The target is a single-stranded DNA-binding protein from the Rountreeviridae, a family of bacteriophages. Its site is mostly β-strand, offering backbone hydrogen bonds, hydrophobic side chains and a polar, lysine-bearing stretch.

Target sequence: MALQFNTIGFINFNKDYNKVLKSGAITVSFTSSTKNKDGEYETQYFNGLIPAKLAQHVKPFLNKELVKISGIASQAQKGYINFTILEVQQYKKETKSDVTDNDLPF

Starting design, a 92-residue minibinder: SPSPAKLISQKGNYYLFAVAKKKGRGLLVMKEDDDGTAYQLATVNIDSVKPSEVKEVVDGQREQVEELGYEMTDEEIDEATELIQERLEEIS

Predicted structure:
């Protein structure tokens, strides 16, 4: 099984859980958010791998803002899923009225 | 760190996964299109969504799925709903 996935979420590196591998690849956690039955956003968490060749491009996005994330979901042992990230792009929600950004005085 | 995602079952080009959520455990359905691209169709929290509520939750998630460039059909809503319902009943 190899599925091309796309999502919008945060991509995070936490030294307690994530590491830079000998190859230069980076393990990360990334998110998606969807509305639950009460209309509130609920977050899903995934473990991902940034290939070494993409690492320098992705580093500025880590622990920062909402991004478009795409790549391949593939099956590992015991049905677990490996997420390999192949592209990360800045995301701007055109109609989003985010109070935090508009509240800043500068 | 969160538990890894795990494939629970597959029905044709629909895939059901166990996923980690910020609060609790989730089910997530992806569908693979003819061009090989897979879309997240729906996700629910196992601990807070009853089988009878699944269709309403799945239908309500069209907006987020559409933001990723995919318009869900009524058939896709029904298939995703059935996969999630069957699993919720199995583990209840």
């Amino acid at each position: 099984m190899a599925l091309q996935f796309n999502t919008i979420g945060f991509i995070n590196f936490n030294k307690d859980y994530n590491k830079v591998l000998k190859s230069g690849a980076i393990t990360v956690s990334f998110t998606s958010s969807t509305k639950n039955k009460d209309g509130e956003y609920e977050t899903q968490y995934f473990n991902g791998l940034i290939p070494a060749k993409l690492a320098q491009h992705v580093k500025p996005f880590l622990n920062k803002e909402l991004v478009k994330i795409s790549g391949i979901a593939s099956q590992a042992q015991k049905g677990y899923i490996n997420f390999t990230i192949l592209e990360v792009q800045q995301y701007k929600k055109e109609t989003k009225s985010d109070v935090t950004d508009n509240d800043l005085p500068f | 760190s969160p538990s890894p995602a795990k494939l629970i079952s597959q029905k044709g080009n629909y895939y059901l996964f166990a996923v980690a959520k910020k609060k609790g455990r989730g089910l997530l359905v992806m569908k693979e299109d003819d061009d090989g691209t897979a879309y997240q169709l729906a996700t629910v929290n196992i601990d807070s969504v009853k089988p009878s509520e699944v269709k309403e939750v799945v239908d309500g998630q069209r907006e987020q799925v559409e933001e990723l460039g995919y318009e869900m059909t009524d058939e896709e809503i029904d298939e995703a709903t059935e996969l999630i319902q069957e699993r919720l009943e199995e583990i209840s």

Every structure and effect on binding here is computed, from a prediction model's assessment of the interface, rather than measured. Each mutant is built on and compared with the best design so far, the incumbent. Substitutions always refer to the binder.

Problem: Binder loop residue A5 makes a backbone hydrogen bond with target I81 and rests against I81 and F83. What does A5P do?

Solution: The mutant scores far below the starting design, with no reliable bound arrangement. Proline's rigid ring may distort the approach to the first binder strand.

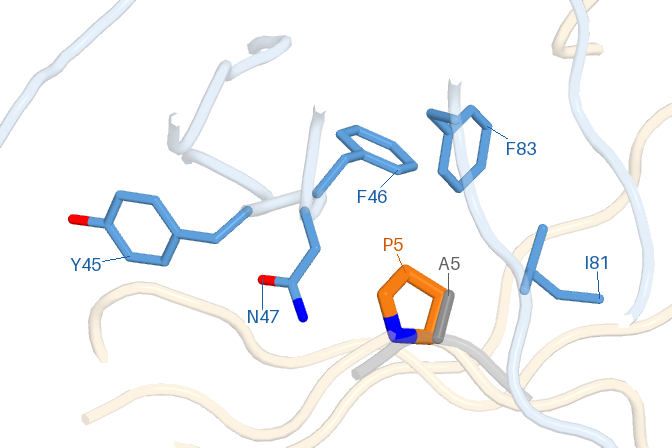
A5P near target F46, I81 and F83, with the old side chain gray, the new one orange and target residues blue. Only one of the repeated predictions is pictured each time, with dashes for its possible hydrogen bonds; the discussion ignores those that don't recur across predictions.

Problem: Binder K23, in a loop, has no consistent contact with the target. How does K23V fare?

Solution: It is predicted to diminish binding sharply. Valine makes no lasting contact either, while other binder contacts shift, including losses at target E42 and K37. Any effect is probably indirect.

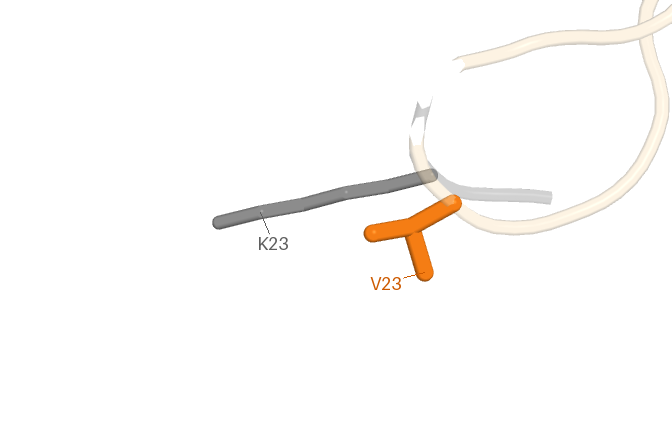
K23V, with no target residue close enough to draw.

Problem: Binder L28, on the third strand, lies against target F46. What follows from L28D?

Solution: This mutant falls far below the incumbent and cannot be placed confidently. A charged group is probably a poor partner for the aromatic ring.

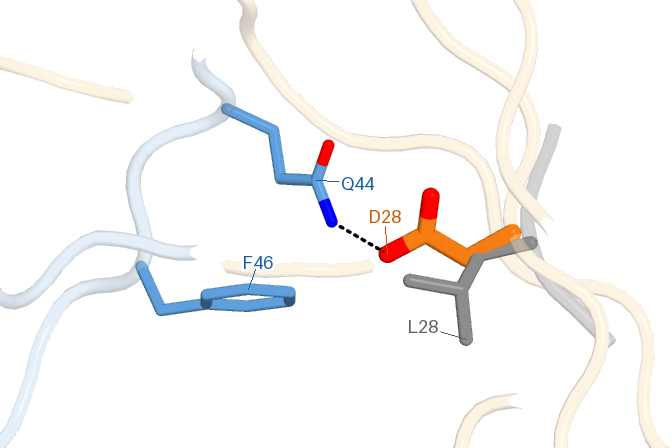
L28D beside target Q44 and F46.

Problem: Binder L7 pairs its backbone with target G79. What happens with L7F?

Solution: The mutant scores above the starting design and becomes the incumbent. Phenylalanine keeps the pairing and reaches target M1 and Q75, suggesting that its larger ring fills unused space.

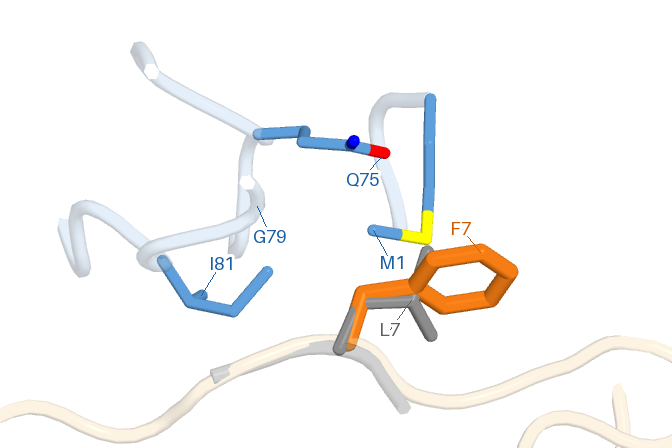
L7F among target M1, Q75, G79 and I81.

Problem: Binder helix residue Q64 touches target T34 and Y41 and hydrogen-bonds to the latter. What about Q64E?

Solution: Predicted to boost binding, it is carried forward. The contacts are unchanged, so they do not explain the gain, though the negative charge may suit nearby target K35.

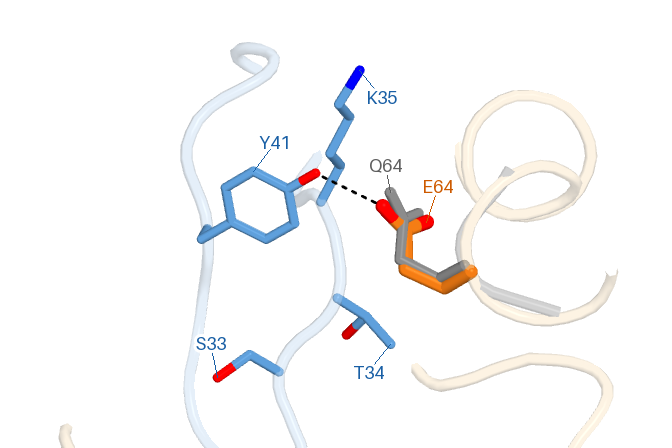
Q64E with target S33, T34, K35 and Y41.

Problem: Binder A5 still bonds to target I81 and touches F83. How does A5P fare with F7 and E64 present?

Solution: Again it scores far below the incumbent. This time proline keeps the backbone bond and adds target F46, but binder P2 loses its bond to target N47, and V19 leaves target F46. The ring may displace neighbouring parts of the binder.

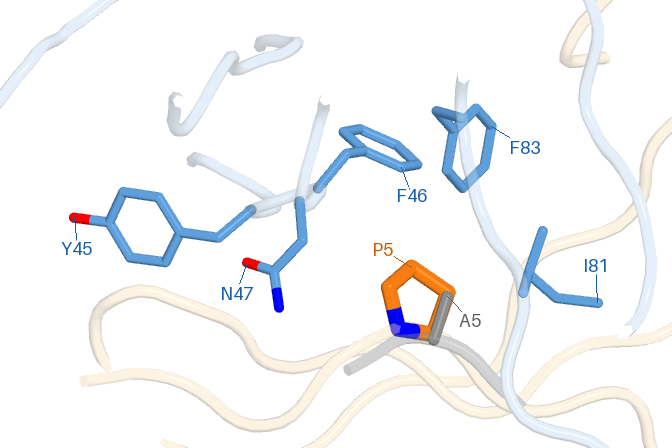
A5P alongside target F46, N47, I81 and F83.

Problem: Binder P4 rests on target Y80, and binder L28 on target F46. What do P4Y and L28N do together?

Solution: Predicted binding drops steeply, and no dependable complex emerges. A polar residue at 28 echoes L28D, but either substitution could be responsible.

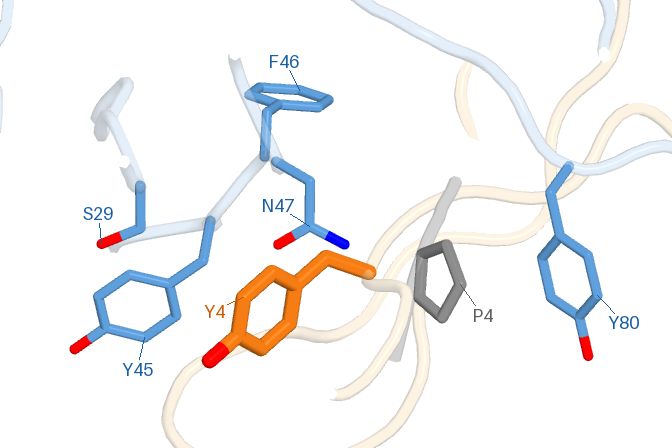
P4Y near target Y45, N47 and Y80.

Problem: Binder P4 contacts target Y80, while binder T37 only grazes target Q4 and N6. What of P4M with T37V?

Solution: The pair scores far below the incumbent. Both positions keep their contacts, yet binder P2 loses target Y45 and its bond to N47. Removing proline may loosen the loop, although T37V cannot be excluded.

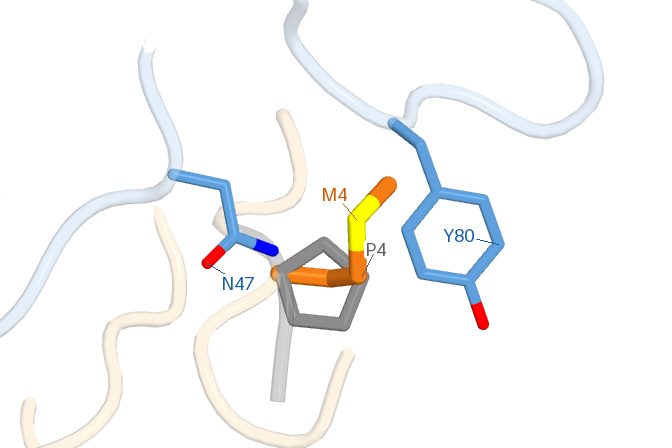
P4M beside target N47 and Y80.

Problem: Binder K21 forms a salt bridge with target E42 and a hydrogen bond with Q44; binder Q61 touches target T34 and bonds to the K35 backbone. How do K21Q and Q61N fare?

Solution: Together they score above the incumbent and replace it. Q21 gives up the salt bridge but still touches target E42 and bonds to Q44. N61 keeps its backbone bond and now leans on target K35. Shorter side chains may fit more closely, but neither can be credited alone.

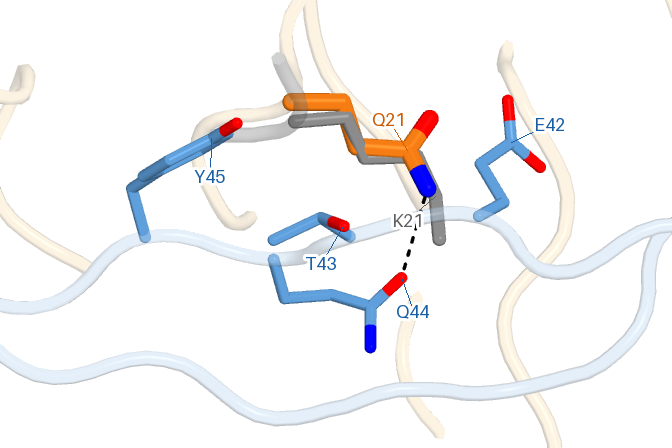
K21Q with target E42, T43, Q44 and Y45.

Problem: Binder K6 lies against target G79 and Y80, and binder V19 against target Q44 and F46. What comes of K6L with V19M?

Solution: They are predicted to diminish binding greatly. Both keep their partners, but binder L28 loses target F46. Methionine may crowd that patch, though the two effects are not separated.

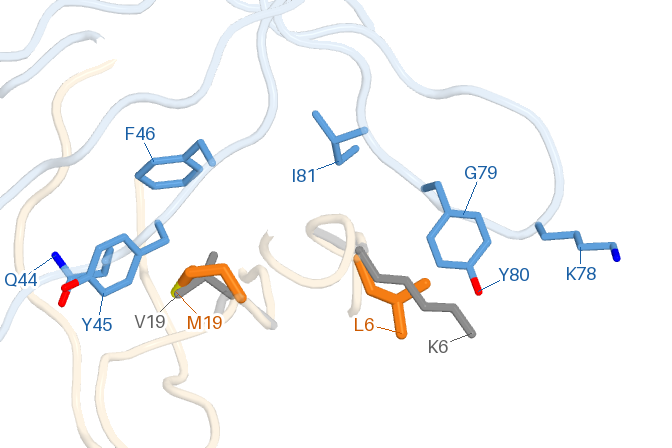
K6L and V19M near target Q44, F46, G79 and Y80.

Problem: Binder A38 touches target L3 and pairs its backbone with Q4. What does A38P do?

Solution: It scores far below the incumbent. Proline touches both target residues, but the backbone bond disappears, probably because proline has no amide hydrogen to donate.

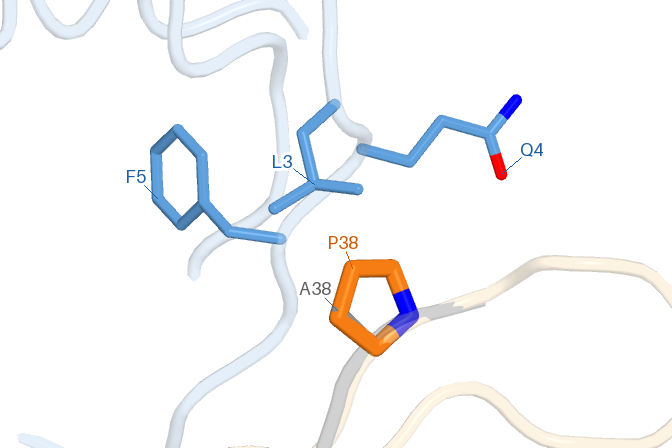
A38P against target L3, Q4 and F5.

Problem: Binder G36, on the fourth strand, just brushes target Q4. How does G36Y fare?

Solution: Predicted binding falls heavily, leaving no trustworthy placement. Tyrosine may be too bulky, or may disfavor a backbone shape that glycine allows.

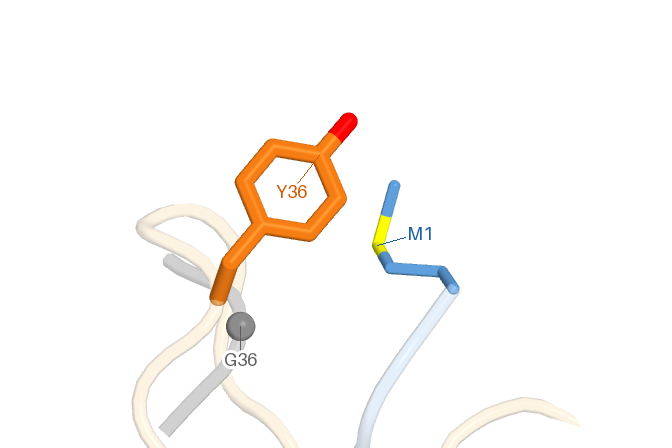
G36Y near target M1.

Problem: With binder G36 still skimming target Q4, what about G36N?

Solution: It scores level with the incumbent, which stays. Asparagine also scarcely meets target Q4. It is smaller than tyrosine and often adopts glycine-like backbone angles, so either explanation remains possible.

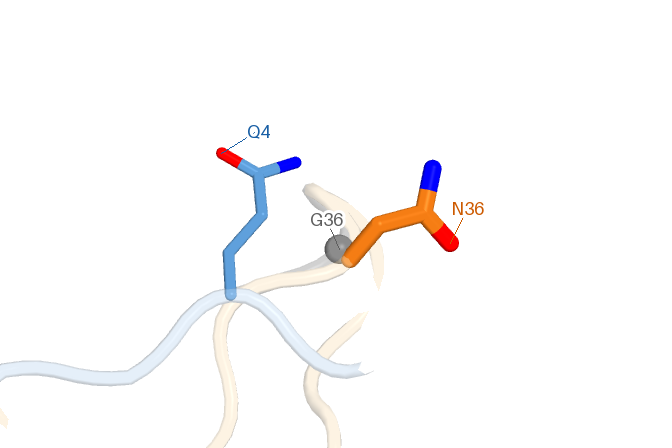
G36N beside target Q4.

Problem: Binder K6 touches target G79 and Y80; binder F7 touches target M1 and Q75 and pairs with G79. What follows from K6P with F7D?

Solution: The mutant lands far below the incumbent. P6 has no stable contact, and D7 only grazes target Q75 and G79. Proline may disrupt the strand while aspartate forfeits the ring's packing, but their shares are unknown.

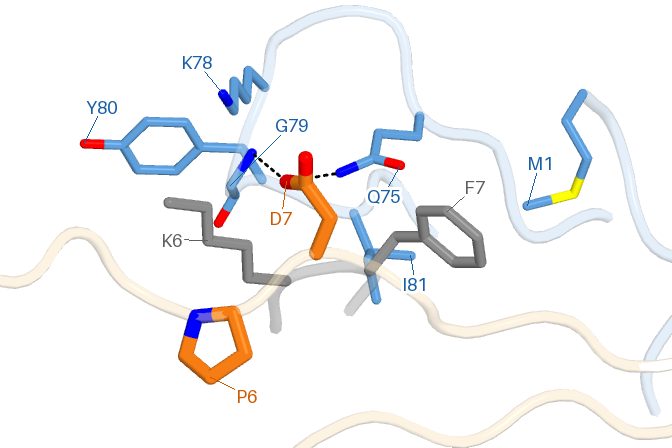
K6P and F7D near target M1, Q75, G79 and Y80.

Problem: Binder K6 sits against target G79 and Y80. What does K6E do alone?

Solution: Predicted binding is about the same, and the incumbent stays. Glutamate leaves target G79 but still lies on Y80, suggesting that charge matters little here.

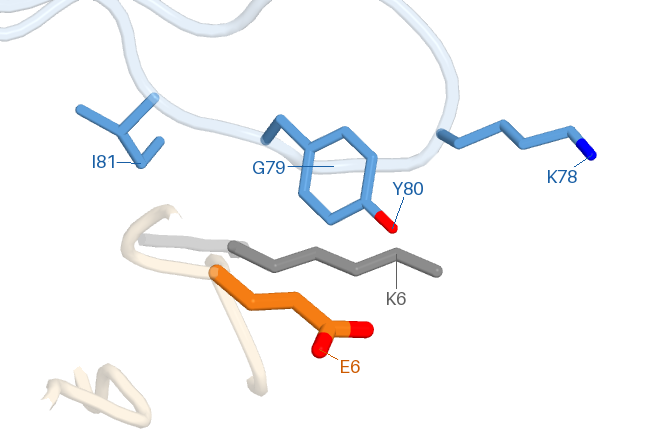
K6E with target K78, G79, Y80 and I81.

Problem: Binder helix residue E53 forms a salt bridge with target K37. How does E53Q fare?

Solution: It scores about even and is not kept. Glutamine hardly reaches target K37, and binder S48 loses its bond to that lysine too. These interactions apparently contribute little, perhaps because water competes for them.

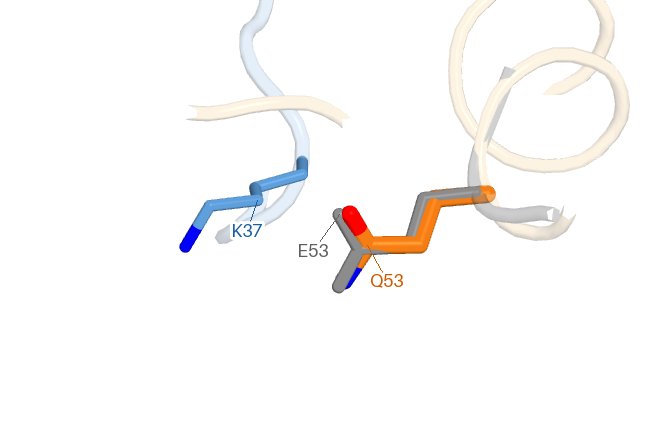
E53Q beside target K37.

The best design carries L7F, K21Q, Q61N and Q64E. It scores far above the start, with a confidently predicted interface in which binder E64 forms a salt bridge with target K35.

Final design: SPSPAKFISQKGNYYLFAVAQKKGRGLLVMKEDDDGTAYQLATVNIDSVKPSEVKEVVDGNREEVEELGYEMTDEEIDEATELIQERLEEIS

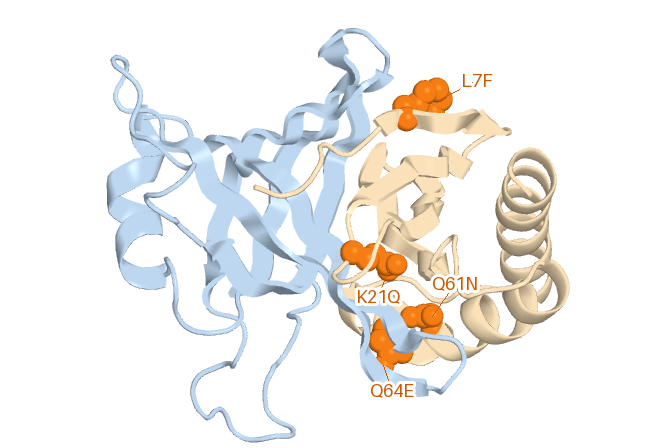
The whole final complex, with the target pale blue, the binder pale orange and side chains that differ from the start as orange spheres.

The predictions favor a binder that pairs its backbone with the target: binder positions 5, 7, 20 and 38 meet target I81, G79, Y45 and Q4, respectively. Around that frame, they favor an aromatic ring at binder 7 for target M1 and Q75, and hydrophobic L28 for target F46. Binder P4, V19, Y15 and F17 also line the modelled interface, though none is tested alone.

On the polar side, the predictions favor glutamate at binder 64 beside target K35 and Y41, and, as a pair, the neutral amides Q21 and N61. Charge seems negotiable at binder 6 and 53, and asparagine is tolerated at 36. They disfavor proline at 5 or 38, aspartate at 28, tyrosine at 36 and valine at 23, a reminder that even a residue with no steady target contact can matter.